Mutating a Minibinder Against an FMN Reductase-Like Protein

The binder covers a mostly helical surface on an NADPH-dependent FMN reductase-like domain-containing protein from Sphingomonadaceae. Charged, polar and hydrophobic side chains share this surface, which extends onto nearby loops and a strand. Every structure and outcome below is a computed prediction, unconfirmed by experiment.

Target sequence: MTVIATSARRGSLASFENAYAVAIQLRENTGIDQFVVGTDNPLQPFRVSRCRPQHPEHLLAMVA

Starting binder, 88 residues: SKKEKKIKKLAREIVKIMKKHLKKAPQFKSQVKYLEEALKENDIEDIIDILDYIYEEMQQFLELSKDPELRKIYKALIKILEKFLKLQ

Here is the predicted structure of the unmutated complex.
Amino acid sequence: MTVIATSARRGSLASFENAYAVAIQLRENTGIDQFVVGTDNPLQPFRVSRCRPQHPEHLLAMVA
Amino acid sequence: SKKEKKIKKLAREIVKIMKKHLKKAPQFKSQVKYLEEALKENDIEDIIDILDYIYEEMQQFLELSKDPELRKIYKALIKILEKFLKLQ
Repeated sequence: MTVIATSARRGSLASFENAYAVAIQLRENTGIDQFVVGTDNPLQPFRVSRCRPQHPEHLLAMVA
Repeated sequence: SKKEKKIKKLAREIVKIMKKHLKKAPQFKSQVKYLEEALKENDIEDIIDILDYIYEEMQQFLELSKDPELRKIYKALIKILEKFLKLQ
């Protein structure tokens, strides 16, 4: 089994904290509520969306 | 190596494009910061990891964005990232 190397900087970019910070910025810039979404993709576990998530993704936070 | 030099050139192209659009795409801010830091440190493994992450995010941004201007930016970045992936 090959171990996937992940740098600290990639970990920071993929973090919930970074996703939440991006959601705050997008909410402020657009005036539109943002959702931080949990995904089943281990390469991108957190994402920001203007749309409510659908299964298998799930809502983790809303920035209103 | 020659592959590493090509990867760094592509990374610098990505930074250049992202910097032009920081106001419209604030999500680029941390990506630019970390990619520039990795470039300054000449940490090729870190650069590759960051570029892989950026590729995944650009695909997701393109799928979710309805703004035609942002979609053009995401597509331009994806084209460069596809060149990077072919070097791998």

The binder's helix 2 runs from target Q25 and L26 past N18 to R9, while helix 3 extends from target S7 past L13 to Q44 and R47. Residues belong to the binder unless marked as the target's. Each variant is made from, and compared with, the parent, meaning the best design so far.

1. What do Y53R and E56L do in helix 3? Y53 lies against target R10, L13 and A14 and hydrogen-bonds to the target L13 backbone, while E56 grazes target L43 and Q44. The pair is predicted to impair binding, so the parent stays. The variant has no reliable placement on the target. Exchanging a ring for a positive charge beside target R10 may be unfavorable, though neither mutation is isolated.

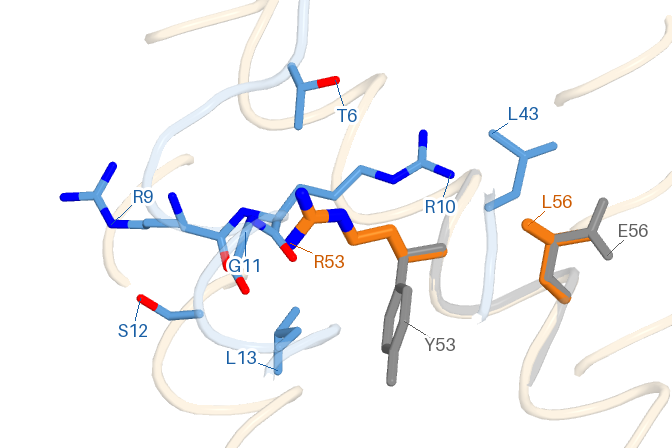
Y53R and E56L laid onto the parent's pose near target R10, L13 and L43, with old side chains gray, new ones orange and target residues blue. The close-ups each come from a single predicted structure, whose polar contacts are dashed; the text follows the consensus of the predictions, so the two can differ.

2. How do S30L and D49E fare? S30 in helix 2 hydrogen-bonds to target N18, and D49 in helix 3 touches target R10 and hydrogen-bonds to the target S7 backbone. Together the mutations are predicted to improve binding, and both are carried forward. L30 rests against target L13 and N18, E49 forms a salt bridge with target R10, and Y34 gains a hydrogen bond to target S12. Added hydrophobic contact, charge pairing or both probably outweigh the lost hydrogen bonds.

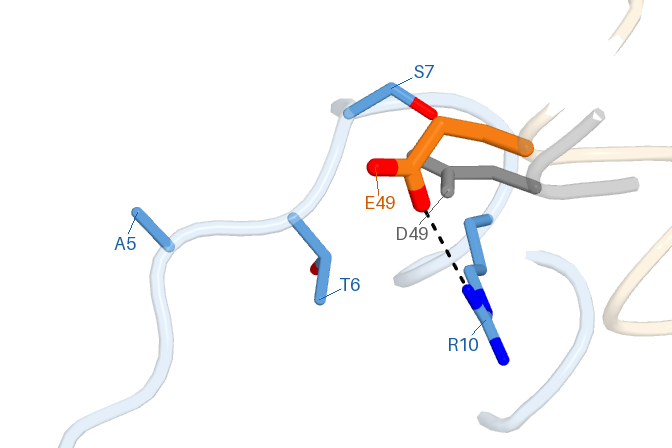
D49E beside target S7 and R10.

3. What follows from D46P and E57A in helix 3? D46 hydrogen-bonds to target S7 and pairs with the charge of target R9, whereas E57 only brushes target Q44. This variant is predicted to be severely damaging and is dropped. Its bound arrangement is uncertain. Proline carries no charge and restricts the backbone, either of which could matter, but E57A may contribute too.

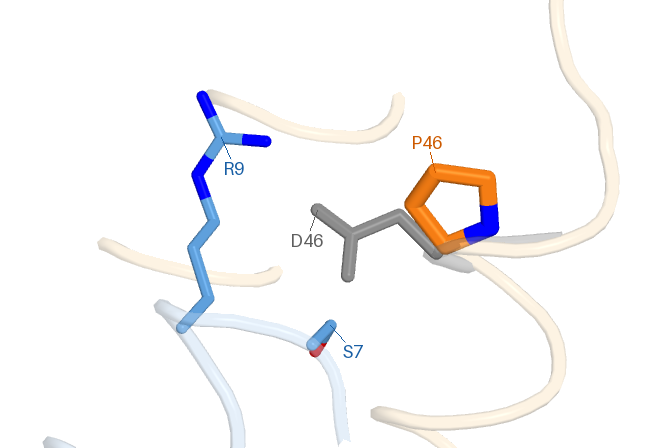
D46P overlaid on the parent's pose, with target S7 and R9.

4. What if K29L accompanies E49W? K29 in helix 2 scarcely reaches target Q25, and E49 makes the salt bridge to target R10. The combination is predicted to diminish binding and is not kept. The binder shifts: W49 meets target R10, L13 and L43, while L29 finds no lasting partner. New polar links form, including salt bridges from D43 and D46, but contacts with target V22, L26 and N29 disappear. The bulky indole may gain its packing at the expense of the site's other end.

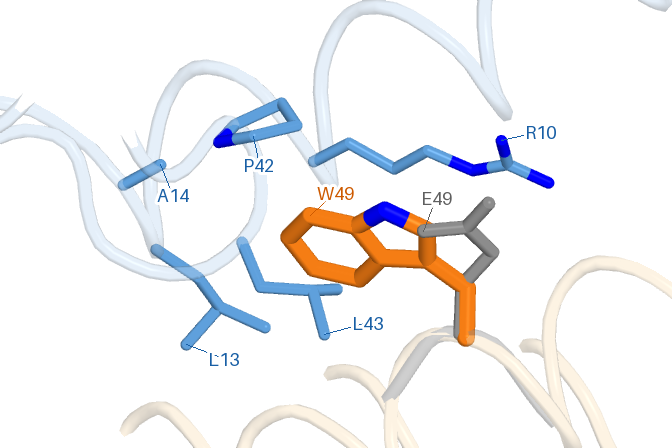
E49W near target R10, L13 and L43, with the parent laid onto the new pose.

5. Q31 in helix 2 leans on target L13, so what does Q31F do? It is predicted to impair binding greatly, and glutamine stays. F31 still touches target L13, and E57 gains a hydrogen bond to target Q44. These contacts do not explain the loss.

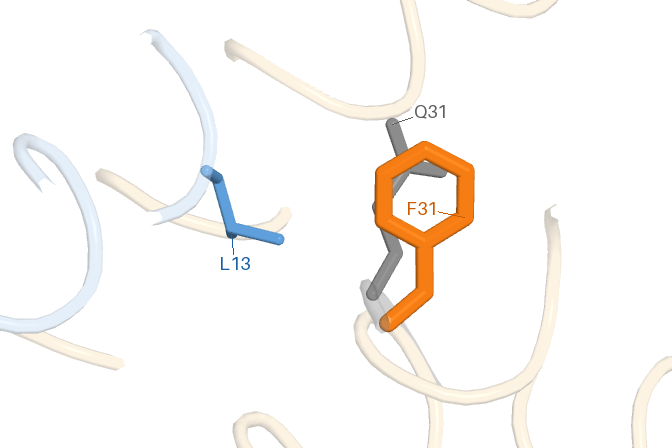
Q31F next to target L13.

6. What is the effect of E41Y with D46V? Both E41 in helix 2 and D46 form salt bridges with target R9, and D46 also hydrogen-bonds to target S7. The mutations are predicted to diminish binding sharply and are discarded. No dependable pose emerges. Neutralizing both acids probably leaves the arginine's charge poorly compensated.

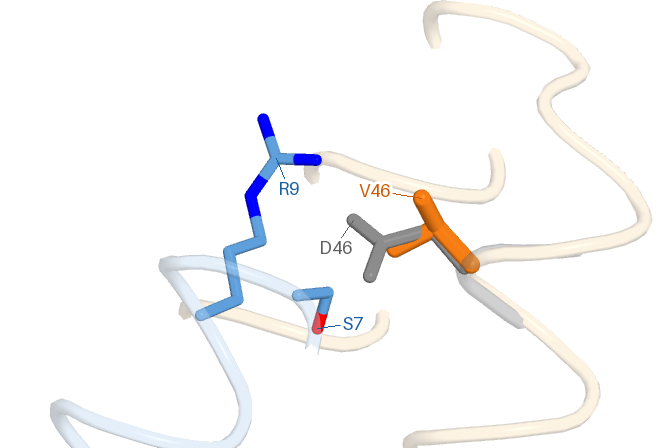
D46V placed on the parent's pose beside target S7 and R9.

7. How about E41F with E49S, where the glutamates pair with target R9 and R10, respectively? This pair is predicted to be highly damaging, leaving the parent unchanged. The binder cannot be placed with confidence. Neither replacement can form a salt bridge, so weaker attraction to the adjacent arginines is a plausible cause.

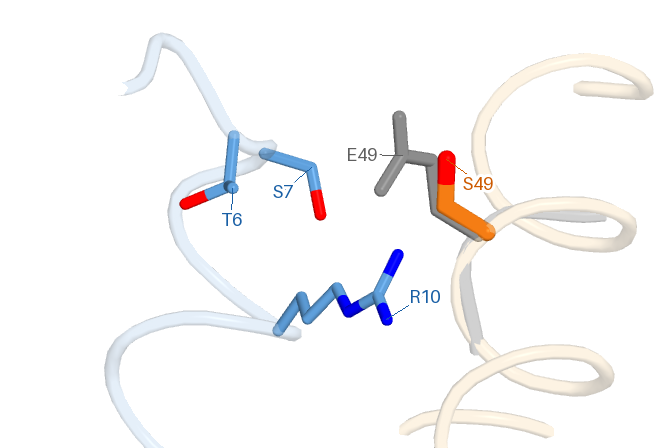
E49S superimposed on the parent's pose, with target T6, S7 and R10.

8. What does Y53I do alone? In this parent, Y53 contacts target R10, L13, A14 and Q44, with hydrogen bonds to the target L13 backbone and, through its own backbone, to target Q44. The mutation is predicted to impair binding severely and is rejected. Its new contacts are uncertain. A short, branched side chain probably cannot cover the surface that a flat ring spans.

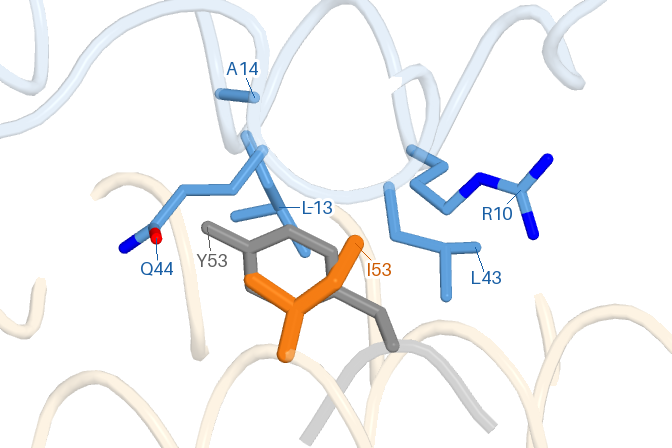
Y53I among target R10, L13, A14 and Q44.

9. What comes of L30F and E37R in helix 2? L30 touches target L13 and N18, and E37 forms a salt bridge with target R9. The variant is predicted to diminish binding greatly and is set aside. It has no trustworthy pose. R37 may repel target R9, the larger F30 may crowd the interface, or both.

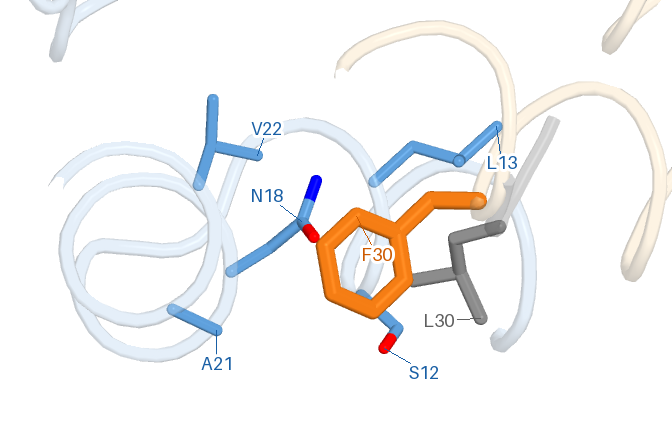
L30F laid onto the parent's pose near target L13, N18 and V22.

10. How does A11V combine with Y53F? A11 in helix 1 has no stable target contact, while Y53 spans target R10, L13, A14 and Q44 and makes the hydrogen bonds described above. The pair is predicted to boost binding and becomes part of the parent. F53 covers the same residues without those bonds, and V11 stays off the interface. L30 loses touch with target N18, and L64 loosens from target R47. The ring apparently matters more than its hydroxyl, although the gain could come from either mutation.

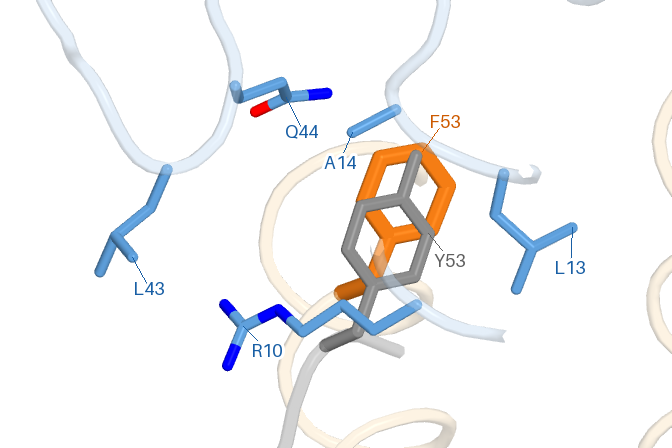
Y53F with target R10, L13, A14 and Q44.

11. What happens with Q27L and L64Q? Q27 in helix 2 sits against target V22, and L64 in helix 3 skims target R47. The mutations are predicted to be damaging, and neither is retained. L27 contacts target A21, V22 and Q25, while Q64 hydrogen-bonds to target Q34 and touches target S49. E57 also bonds to target N18. However, K23 loses its backbone hydrogen bond to target N29, P26 leaves target L26, and I50 leaves target L13. These losses may outweigh the additions.

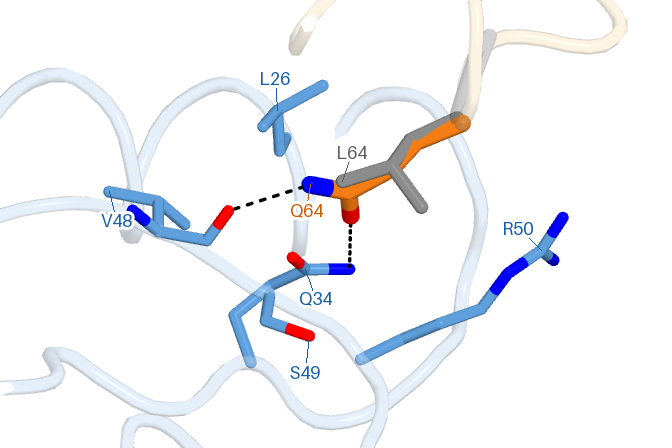
L64Q near target Q34 and S49, with the parent overlaid on the new pose.

12. What do F53I and E57D do, given that F53 covers target R10, L13, A14 and Q44 while E57 hardly meets target Q44? They are predicted to impair binding heavily, so the parent stands. No clear bound arrangement appears. The result echoes Y53I and suggests that losing the ring is a sufficient explanation.

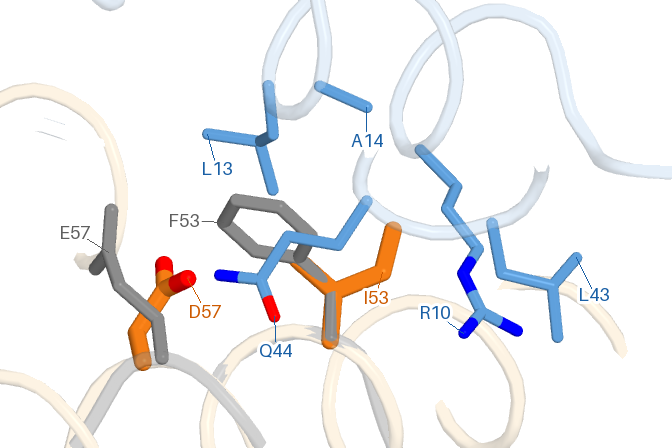
F53I and E57D placed on the parent's pose, with target R10, L13, A14 and Q44.

13. How do E37H and L64I compare with the parent? E37 pairs with target R9, and L64 has only a glancing contact with target R47. The variant is predicted to be very damaging and is dropped. Its position on the target is unresolved. Histidine cannot supply glutamate's negative charge, making the lost salt bridge the likelier cause, though L64I is not ruled out.

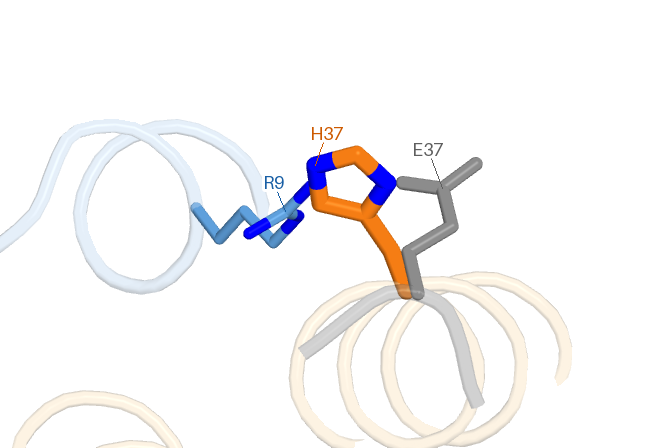
E37H overlaid on the parent's pose beside target R9.

14. What results from Y34F with I54L? Y34 in helix 2 lies across target R9, S12 and L13 and hydrogen-bonds to that serine. I54 in helix 3 has no persistent target contact. The pair is predicted to diminish binding steeply and is not adopted. F34 keeps the packing but lacks the bond, and L54 remains off the interface. The Q27 backbone gains a bond to target Q25, while K23's bond to target N29 and P26's contact with target L26 are lost. This hydroxyl may help align helix 2, or L54 may disturb the binder's own packing.

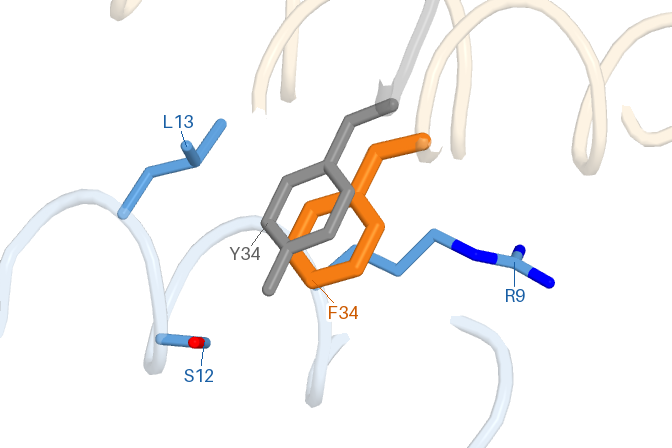
Y34F against target R9, S12 and L13.

15. E56 only grazes target Q44, so what does E56Q change? This single mutation is predicted to be advantageous and is carried forward. Q56 lightly touches target R10, N41, L43 and Q44, and nearby D52 now rests against target R10 in a salt bridge. Removing a neighboring negative charge may let D52 settle against the arginine, making the benefit partly indirect.

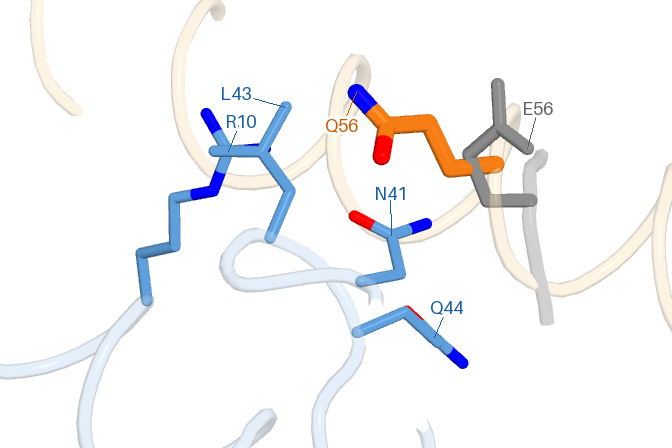
E56Q with target R10, N41, L43 and Q44.

16. What does P26L do at the start of helix 2, where proline contacts target Q25 and L26? It is predicted to impair binding strongly, so proline remains. The new leucine touches target Q25 and bonds to it through the backbone, but no longer meets target L26. F61 gains contact with target V22, while K23's bond to target N29 and Q31's contact with target L13 vanish. Proline's rigidity may shape the helix start to suit this patch.

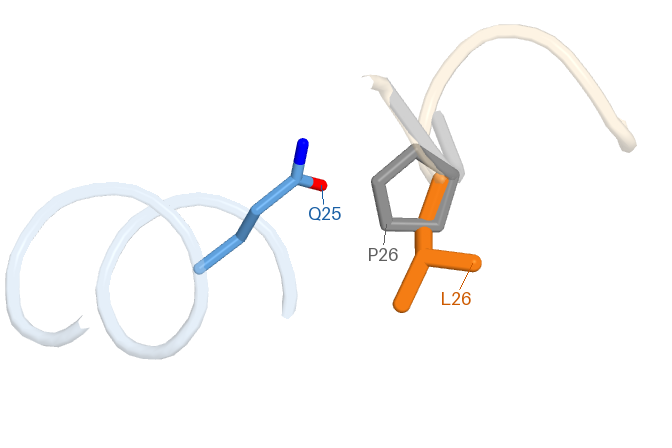
P26L beside target Q25, with the parent laid onto the new pose.

17. How do Q27F and I50Y fare? Q27 touches target V22, and I50 in helix 3 nestles against target R9 and L13. Together they are predicted to be severely damaging, and both are discarded. No reliable pose is found. Either ring may be too bulky for its place.

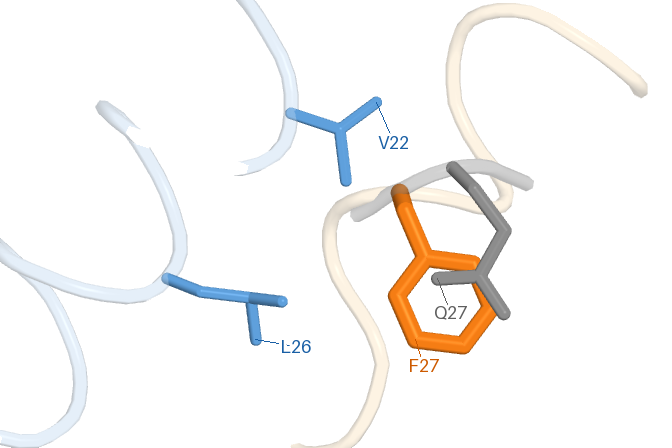
Q27F superimposed on the parent's pose near target V22 and L26.

18. What if E49D joins F53L? E49 pairs with target R10, and F53 spans target R10, L13, A14 and Q44. The variant is predicted to diminish binding greatly, and the parent is retained. D49 keeps the salt bridge and adds a bond to the target S7 backbone, but L53 reaches only target R10 and L13. I50 also loses its packing against target L13, as does D52 against target R10. Since the charge pair at position 49 survives, reduced coverage at position 53 seems the likelier cause.

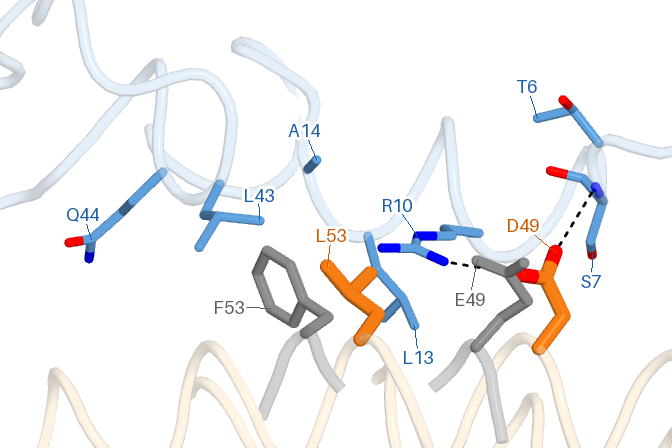
F53L and E49D with target S7, R10, L13, A14 and Q44.

The best design is variant 15, which carries A11V, S30L, D49E, Y53F and E56Q. Together these are predicted to improve binding greatly over the start, with a confidently modelled interface.

Final sequence: SKKEKKIKKLVREIVKIMKKHLKKAPQFKLQVKYLEEALKENDIEDIIEILDFIYQEMQQFLELSKDPELRKIYKALIKILEKFLKLQ

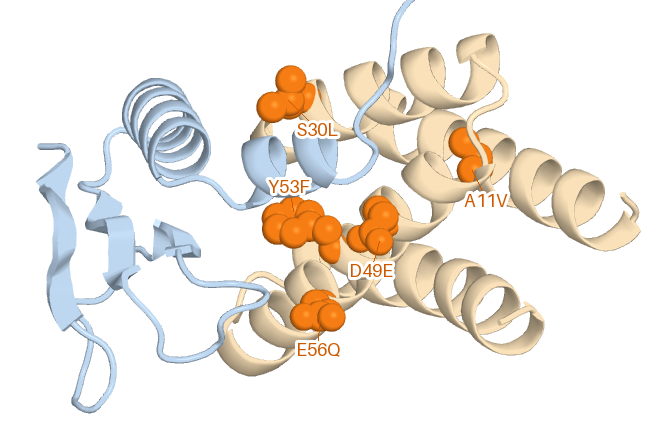
The final complex, with the target pale blue, the binder pale orange and side chains that differ from the start as orange spheres.

The predictions favor a binder that surrounds the target's adjacent arginines with acids: E37, E41 and D46 for target R9, and E49 and D52 for target R10. Every variant that removes one of these charges fares worse, although each carries a second mutation. At position 56, neutral glutamine is preferred to glutamate.

Around target L13, they favor packing from L30, Q31, Y34 and I50, plus an aromatic ring at position 53 that also reaches target R10, A14 and Q44. Phenylalanine suffices there, whereas tyrosine, with its bond to target S12, is the safer choice at position 34. At the other end, the favored arrangement keeps P26 against target Q25 and L26, Q27 against target V22, and the K23 backbone bonded to target N29.

The predictions argue against nonaromatic replacements at position 53, leucine at 26, phenylalanine at 31, and new contacts that come at the cost of those around the start of helix 2.